# Refining a Nanobody Loop Against a FecR-Domain Surface

## The surface and the starting binder

The surface covered by this binder combined an exposed strand edge, a neighboring loop and a helical patch. The strand offered backbone groups for hydrogen bonding, the helices offered mostly nonpolar side chains with an aromatic ring nearby, and charged residues lay around them. The target was a FecR domain-containing protein from Sphingomonadaceae, and the chain used may be only one domain of it. The binder was a nanobody, a single antibody domain that binds through three loops, CDR1 to CDR3, and sometimes through its framework.

Everything reported here, structures and effects alike, was computed by a model and is plausible but untested in the laboratory.

Target sequence: MLSFDQAKLADVAAEFNRYNDHKLVIADSNAAAIRIGGTFQASNVQVFARLLRDAYGLRIDRMGDEVTISS

Starting binder sequence: QVQLQESGGGLVQPGGSLRLSCAASGRTSTIALMGWFRQAPGKGREFVASISGSDGSTDYTDSVKGRFTISRDNAKNTMYLQMNNLKPEDTATYYCARFDLIVGVDYRGIRGHWGQGTQVTVSS

Backbone model:
């Protein structure tokens, strides 16, 4: 479990990347600035990516072991 | 703060059904995503099902497709997981999760919340 207190998405992605073989890549500054709070399952990066898409309409592109997040 | 409480777990025979509930209390906010996760002894917590707060679309892990149905009742601030044709492999502690949209001046955010878990045991 990972806990955040209004952490920027760029910093959150770095934490998820410590625990997942599939890596989050934050591709632009608008996405990088989203604030993340609360507790999240560390090993479920795919669910986290869906959350970003559903909450903010972000693009999610899977390319091999990378999950790229862009606005 | 949003607080989540699961209920509806129990002991059931293979092939049986249970309906889990996840009641939310506390401040109302816009829901981005709600879902169910489960954890069997000695294993990590795995995704089971989710429902979008924006358009109501659902997603399920492959092992439960066709057997489990996620739904919500906005008037009661409650999410449900209908579990049919239960198998011993479904034995786990089930957790509800809710991810809320946070909107402030010049920022956007997401806040995640978890329940305490309810036990589901499938055995003869």
């Amino acid at each position: 479990m990972l806990s955040f207190d209004q952490a920027k998405l760029a910093d959150v992605a770095a934490e998820f990347n410590r625990y997942n073989d599939h890596k989050l890549v934050i591709a632009d500054s608008n996405a990088a600035a989203i604030r993340i709070g609360g507790t999240f399952q560390a090993s479920n990066v795919q669910v986290f990516a869906r959350l970003l898409r559903d909450a903010y309409g972000l693009r999610i592109d899977r390319m091999g072991d990378e999950v790229t997040i862009s606005s | 703060q949003v607080q989540l409480q699961e209920s509806g777990g129990g002991l059931v025979q293979p092939g049986g059904s249970l309906r889990l509930s996840c009641a939310a209390s506390g401040r109302t906010s816009t829901i981005a995503l709600m879902g169910w996760f489960r954890q069997a002894p000695g294993k990590g917590r795995e995704f089971v099902a989710s429902i979008s707060g924006s358009d109501g679309s659902t997603d399920y892990t492959d092992s439960v497709k066709g057997r489990f149905t996620i739904s919500r009742d906005n008037a009661k601030n409650t999410m449900y997981l209908q579990m049919n044709n239960l198998k011993p492999e479904d034995t786990a502690t089930y957790y509800c999760a809710r991810f809320d949209l946070i909107v402030g001046v010049d920022y956007r955010g997401i806040r995640g919340h978890w329940g305490q878990g309810t036990q589901v045991t499938v055995s003869s």

Residues are numbered sequentially along each chain, not by an antibody numbering scheme.

In the starting template, CDR3 did most of the work. Binder Arg108, Ile110 and Gly112 made backbone hydrogen bonds to the target strand and the loop after it, from Arg35 to Thr39. Binder Phe99 and Ile110 packed against the nonpolar patch around target Leu51. In CDR2, binder Asp59 formed a salt bridge with target Arg50. Each mutant below was compared with the template current at that point.

## 1. G53S

Gly53 sat in CDR2 and had no steady contact with the target. The mutation gave it a small, polar hydroxymethyl side chain. For the G53S variant, the predicted binding affinity declined. The model did not settle on a reliable placement for the mutant, so no new contact can be described. Because the glycine touched nothing consistently, the contacts do not explain the result. The template was unchanged.

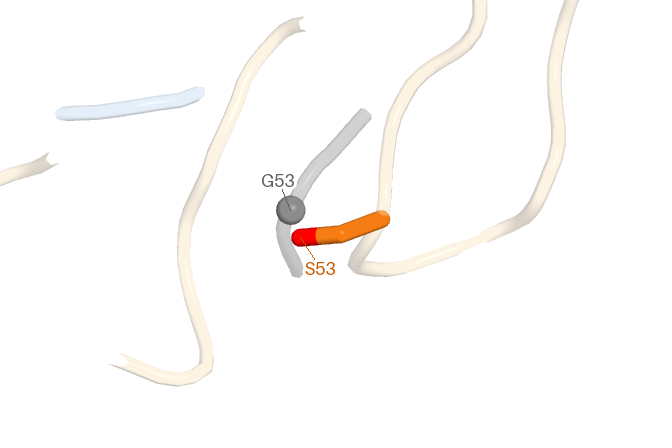
Close-up of G53S, with the old side chain in gray and the new one in orange; no target residue lies close enough to be drawn. In every panel, a dashed line is a polar contact in that particular model; the text follows the consensus of the predictions, so the two can differ.

## 2. G112K

Gly112, late in CDR3, made backbone-to-backbone hydrogen bonds with target Gly37 and Thr39. The mutation placed a long, positively charged side chain there. Once G112K was in the sequence, affinity was predicted to be lower. The mutant's binding arrangement was uncertain. A likely reason is bulk: lysine is far larger than glycine, and this segment ran close against the target. Gly112 stayed in the template.

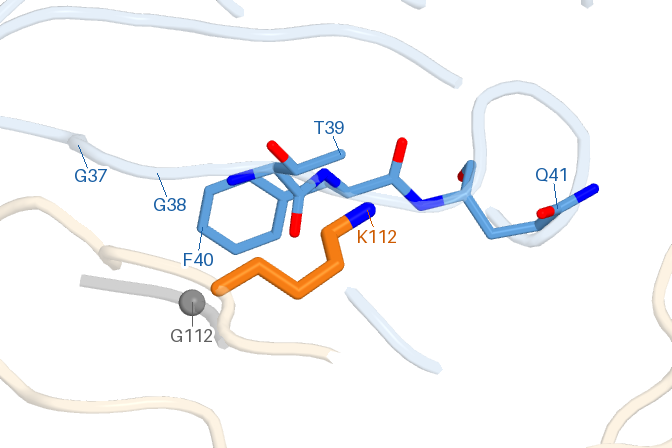
Close-up of G112K, laid onto the earlier design's pose, with target Gly37, Gly38, Thr39, Phe40 and Gln41.

## 3. T30S + R108N

Thr30, in CDR1, had no steady target contact. Arg108, in CDR3, shared backbone hydrogen bonding with target Arg35 and packed against target Tyr56. The mutations shortened the first side chain slightly and replaced the second with a smaller, uncharged amide. In silico, T30S + R108N was expected to lower affinity for the target. No dependable pose emerged, and the pair cannot be separated, so the cause remains open. Neither mutation was kept.

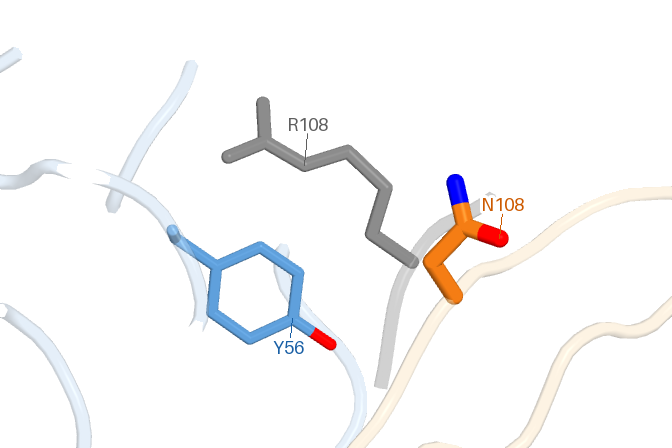
Close-up of R108N, with target Tyr56.

## 4. F99V + R108N

R108N was tried again, now beside a change at Phe99, a CDR3 residue that packed on target Phe40 and Leu51. Valine kept that position nonpolar but made it much smaller. With F99V + R108N, the binder appeared, in the model, to bind the target far more tightly.

Val99 packed on target Leu51 and Ala55, while Asn108 kept both the backbone hydrogen bonding with Arg35 and the packing on Tyr56. The whole pose shifted, and binder Phe37 gained packing on target Arg50 and Leu51. The smaller side chain may have suited the patch formed by Leu51 and Ala55, though the two mutations were not tested separately here. Both entered the template.

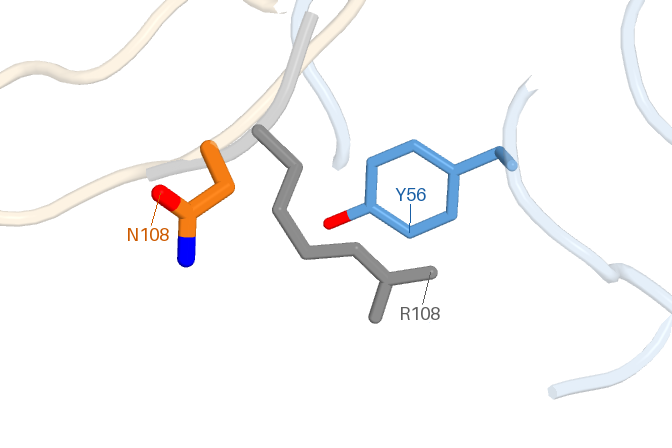
Close-up of R108N, with target Tyr56.

## 5. G109S + R111K

In the new template, Gly109 only grazed target Ile34, Arg35 and Tyr56. Arg111 did more, forming a salt bridge with target Asp5 and packing on target Gly37. The mutations added a hydroxyl group at 109 and exchanged one positively charged residue for another at 111. For the G109S + R111K variant, the predicted binding affinity declined sharply. The model gave no trustworthy placement. Lysine retains arginine's positive charge, so loss of charge cannot be the explanation, and the two mutations cannot be told apart. The template stood.

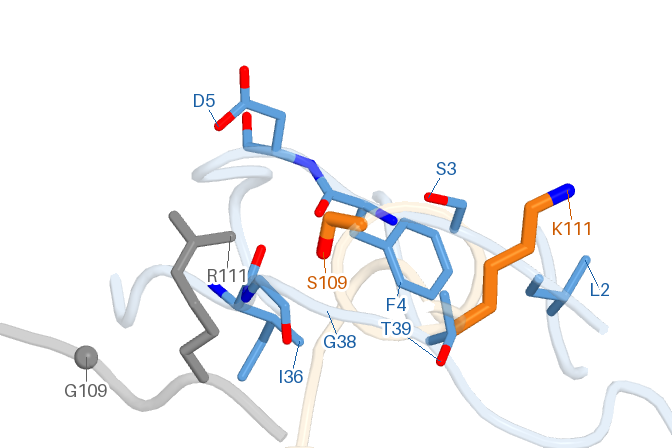
Close-up of R111K and G109S, laid onto the earlier design's pose, with target Leu2, Ser3, Phe4, Asp5, Ile36, Gly37, Gly38 and Thr39.

## 6. I102Y + R111H

Ile102 made only slight contact with target Arg35 and Gly37, whereas Arg111 held its salt bridge with target Asp5. The mutations introduced a large aromatic residue at 102 and histidine at 111. Once I102Y + R111H was in the sequence, affinity was predicted to be much lower. The mutant's pose was unresolved. Histidine is often uncharged near neutral pH, so a weaker pairing with Asp5 may have contributed, but the bulky tyrosine could equally be responsible. Both mutations were dropped.

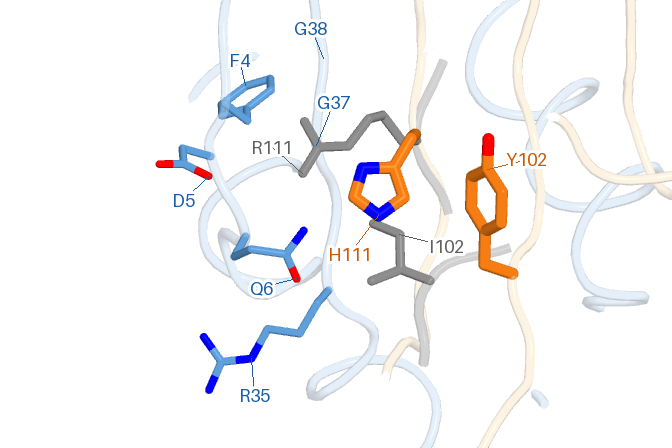
Close-up of R111H and I102Y, with target Phe4, Asp5, Gln6, Arg35, Gly37 and Gly38.

## 7. L33R + N108F

Leu33, in CDR1, packed on target Asp54 and Ala55. Asn108 shared backbone hydrogen bonding with target Arg35 and packed on Tyr56. The mutations put a charged side chain at the first position and a large aromatic one at the second. In silico, L33R + N108F was expected to lower affinity for the target severely. No stable arrangement could be assigned. Replacing a nonpolar leucine with a charged residue beside Ala55 may have been costly, although N108F may have contributed as well. The template kept Leu33 and Asn108.

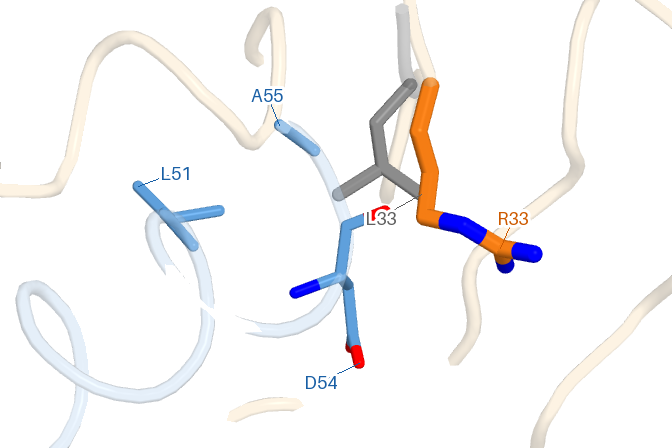
Close-up of L33R, laid onto the earlier design's pose, with target Leu51, Asp54 and Ala55.

## 8. Y107D + N108W

Tyr107 hydrogen-bonded to target Gln6 and packed on target Gln6 and Arg35. Its neighbor Asn108 was in contact with Arg35 and Tyr56. The mutations made position 107 negatively charged and position 108 large and aromatic. With Y107D + N108W, the binder appeared, in the model, to bind the target far less tightly. Its placement was not reliable. Aspartate is opposite in charge to Arg35, yet any benefit from that did not rescue the pair. The template was retained.

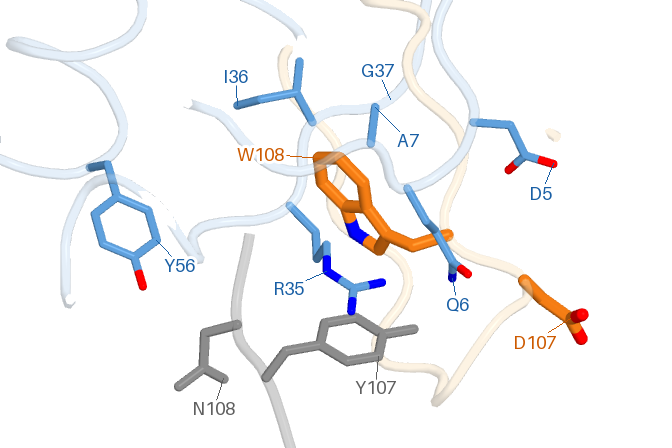
Close-up of N108W and Y107D, laid onto the earlier design's pose, with target Asp5, Gln6, Ala7, Arg35, Ile36, Gly37 and Tyr56.

## 9. Y107R

Tyr107 was changed again, this time alone. Its contacts were still the hydrogen bond to target Gln6 and the packing on Gln6 and Arg35. For the Y107R variant, the predicted binding affinity improved.

This was surprising on charge grounds, because Arg107 came close to target Arg35, which carries the same positive charge. Elsewhere, binder Arg111 gained packing on target Gly38, while binder Phe37 lost its packing on target Arg50. These contacts do not clearly account for the gain. Arg107 joined the template.

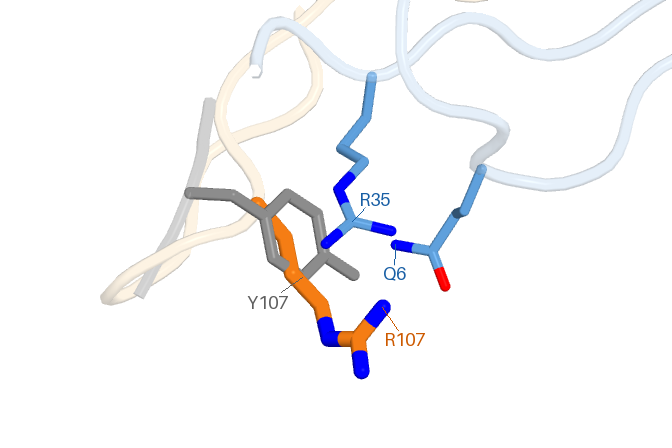
Close-up of Y107R, with target Gln6 and Arg35.

## 10. L101R + G112A

Leu101 made only light contact with target Ala55 and Tyr56. Gly112 shared backbone hydrogen bonding with target Gly37. The mutations introduced a long, charged side chain at 101 and a single methyl group at 112. Once L101R + G112A was in the sequence, affinity was predicted to be higher.

Arg101 packed on target Tyr56. Ala112 kept the hydrogen bonding with Gly37 and added packing on target Phe40. The close approach of Arg107 to target Arg35 also disappeared. The methyl group may have added nonpolar contact without much bulk, but the credit cannot be divided between the two mutations. Both were carried forward.

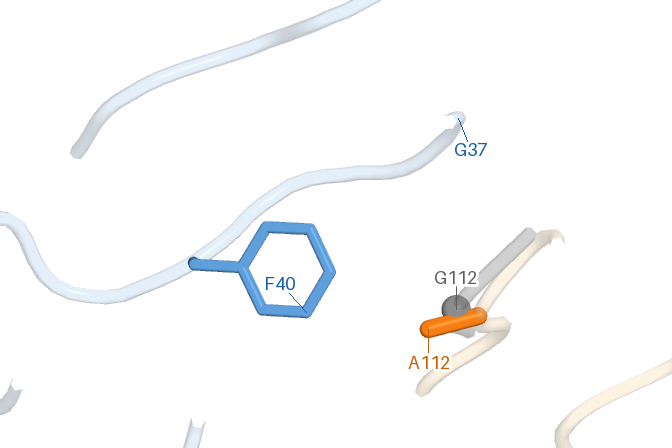
Close-up of G112A, with target Gly37 and Phe40.

## 11. R101L + A112S

This pair returned position 101 to leucine, removing the side chain packed on target Tyr56. It also replaced Ala112, which touched target Gly37 and Phe40, with serine. In silico, R101L + A112S was expected to lower affinity for the target severely. The model found no convincing pose. Serine is close to alanine in size but polar, which may suit Phe40 less well; the loss of Arg101 may matter too. The template was unchanged.

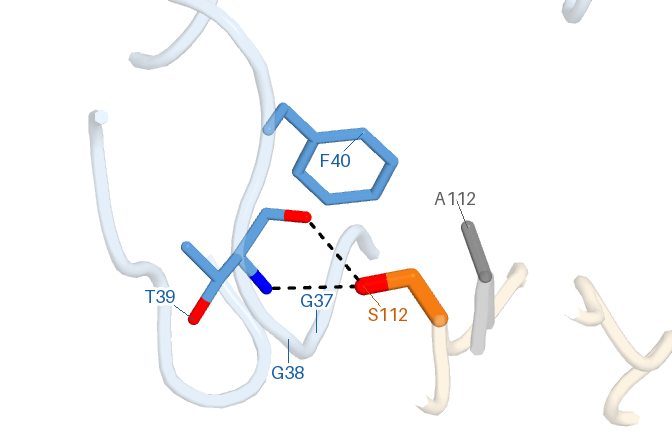
Close-up of A112S, with target Gly37, Gly38, Thr39 and Phe40.

## 12. V99I + A112H

Val99 packed on target Leu51 and Ala55, and Ala112 on target Phe40. The mutations enlarged both side chains, modestly at 99 and substantially at 112. With V99I + A112H, the binder appeared, in the model, to bind the target far less tightly. Its position on the target was unclear. Added bulk may have been poorly tolerated, but the pair does not show where. Val99 and Ala112 remained.

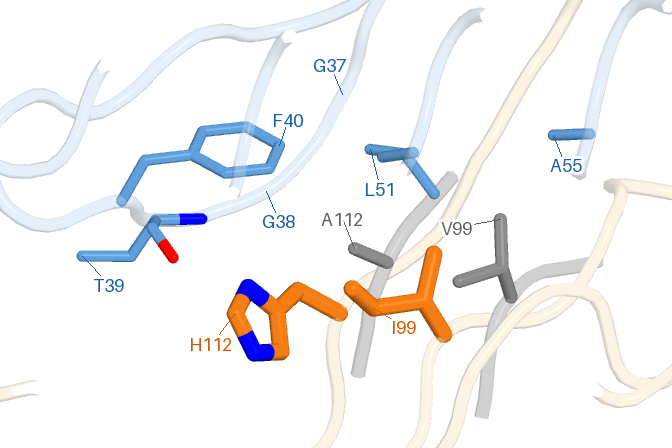
Close-up of A112H and V99I, with target Gly37, Gly38, Thr39, Phe40, Leu51 and Ala55.

## 13. A32L + V99T

Ala32, in CDR1, packed on target Ala55, near Val99 with its contacts to Leu51 and Ala55. The mutations enlarged the alanine and made position 99 polar at nearly the same size. For the A32L + V99T variant, the predicted binding affinity declined sharply.

Both new side chains made only marginal contact with those target residues, and binder Arg101 lost its packing on target Tyr56. New contacts, including backbone hydrogen bonds from binder Asn108 and Gly109 to Tyr56, did not compensate. Threonine's polarity may have suited the nonpolar patch poorly. The template was kept.

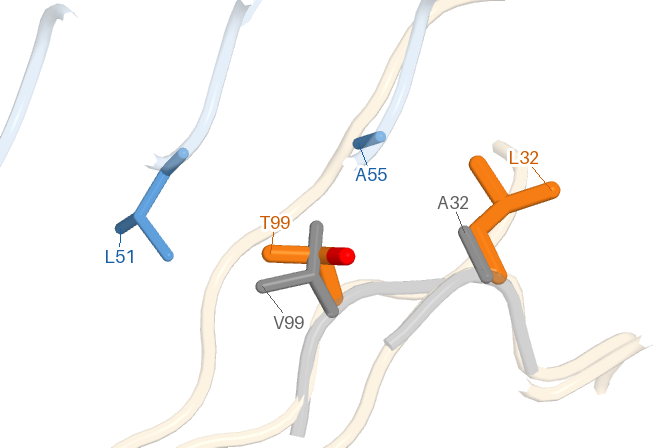
Close-up of V99T and A32L, with target Leu51 and Ala55.

## 14. A32G + V99F

The same two positions were changed in other directions: Ala32 lost its methyl group, and Val99 became the phenylalanine of the original binder. Once A32G + V99F was in the sequence, affinity was predicted to be much lower. No firm placement resulted. Lost nonpolar contact at 32 and excess size at 99 are both possible causes. Neither mutation was accepted.

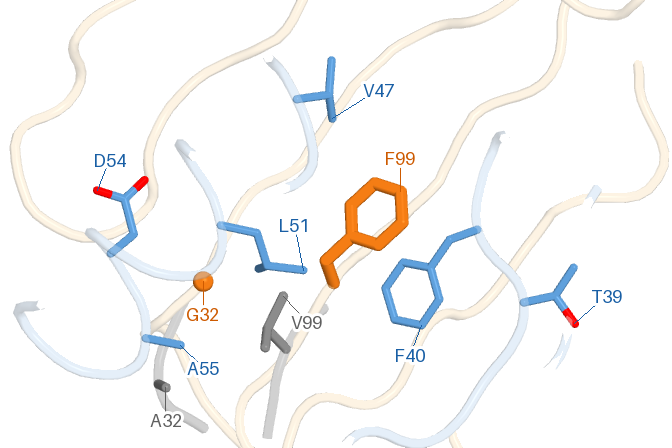
Close-up of V99F and A32G, with target Thr39, Phe40, Val47, Leu51, Asp54 and Ala55.

## 15. L33N + R107L

Leu33 packed on target Asp54 and Ala55, while Arg107 now made only faint contact with target Gln6 and Arg35. The mutations made the first position polar and the second nonpolar. In silico, L33N + R107L was expected to lower affinity for the target severely. The mutant lacked a credible pose. Asparagine's polarity may have weakened packing near Ala55, though R107L was not tested separately. The template held.

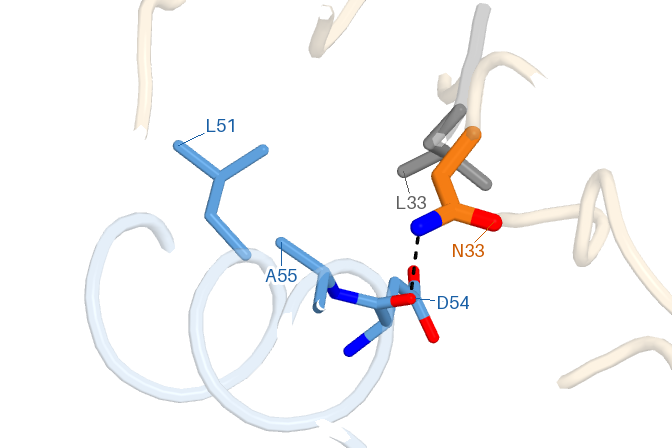
Close-up of L33N, with target Leu51, Asp54 and Ala55.

## 16. I110L

Ile110 shared backbone hydrogen bonding with target Arg35 and Gly37 and packed on target Ile36, Ala55 and Tyr56. Leucine has the same atoms in a differently branched side chain. With I110L, the binder appeared, in the model, to bind the target far less tightly.

Leu110 kept all of those contacts. The losses were nearby: binder Leu33 and Val99 no longer packed on Ala55, and binder Phe37 left Arg50. The side chain's altered shape may have disturbed its surroundings. Ile110 stayed.

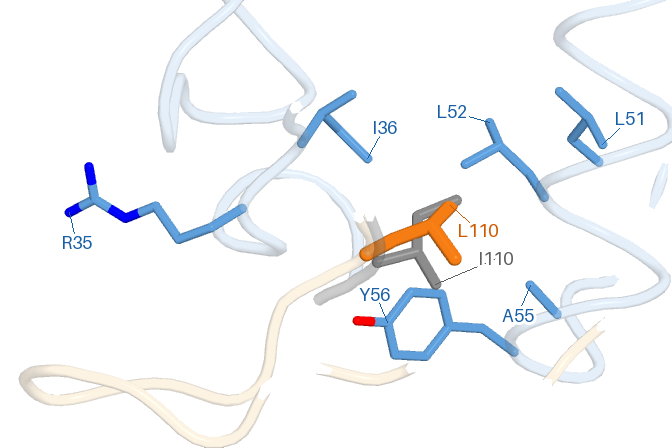
Close-up of I110L, with target Arg35, Ile36, Leu51, Leu52, Ala55 and Tyr56.

## 17. R107V + R111S

Arg107 made weak contact with target Gln6 and Arg35, and Arg111 held the salt bridge with target Asp5 while packing on Gly37. The mutations removed both positive charges. For the R107V + R111S variant, the predicted binding affinity declined.

Val107 packed on Arg35, and Ser111 still packed on Gly37, but the salt bridge was gone. Its loss is a plausible reason, since serine carries no charge to pair with Asp5. The template was not replaced.

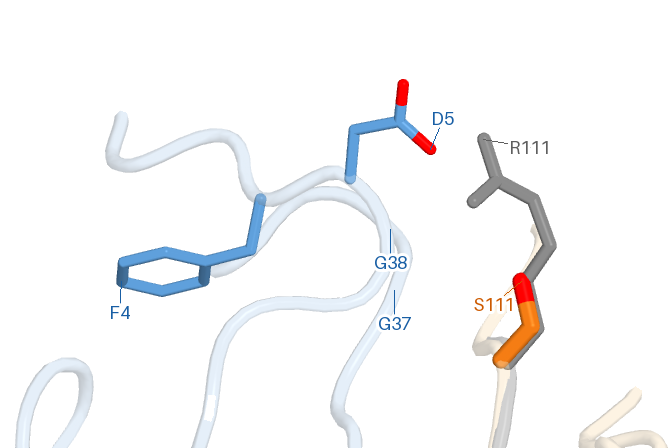
Close-up of R111S, with target Phe4, Asp5, Gly37 and Gly38.

## The final design

The best design overall was therefore the template from the tenth mutant, which carried F99V, L101R, Y107R, R108N and G112A. It was predicted to bind far more tightly than the starting binder, with a confident modelled interface.

Final binder sequence: QVQLQESGGGLVQPGGSLRLSCAASGRTSTIALMGWFRQAPGKGREFVASISGSDGSTDYTDSVKGRFTISRDNAKNTMYLQMNNLKPEDTATYYCARVDRIVGVDRNGIRAHWGQGTQVTVSS

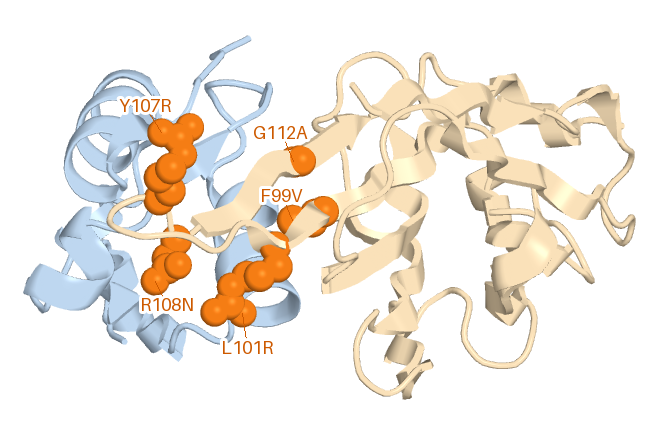
The whole final complex, with the target in pale blue, the binder in pale orange, and the side chains that differ from the start as orange spheres.

## What this target wants from a binder

The predictions favor a CDR3 that pairs with the target strand through its backbone, using positions 108, 110 and 112. Position 110 favors isoleucine: even leucine, tested alone, was costly. Position 112 favors a very small side chain. Alanine appeared in the best design, lysine alone was unfavorable, and serine and histidine fared badly in pairs.

Against the patch at target Leu51 and Ala55, the predictions favor compact, nonpolar side chains: valine at 99, alanine at 32 and leucine at 33. The alternatives were all tested in pairs, so their individual costs remain uncertain.

Arginine at 111 is favored opposite target Asp5; lysine, histidine and serine all accompanied declines, again in pairs. Arginine at 107 helped on its own, for reasons the contacts leave unclear. Arginine at 101 is a reasonable partner for target Tyr56, though it was gained together with G112A. Asparagine at 108 succeeded beside F99V but not beside T30S in the original template, so its value may depend on context, and large aromatic residues there appeared only in failed pairs.

The predictions advise against bulk at 112, polar or charged residues at 33, and changes to Gly53, even though that glycine touches nothing steadily.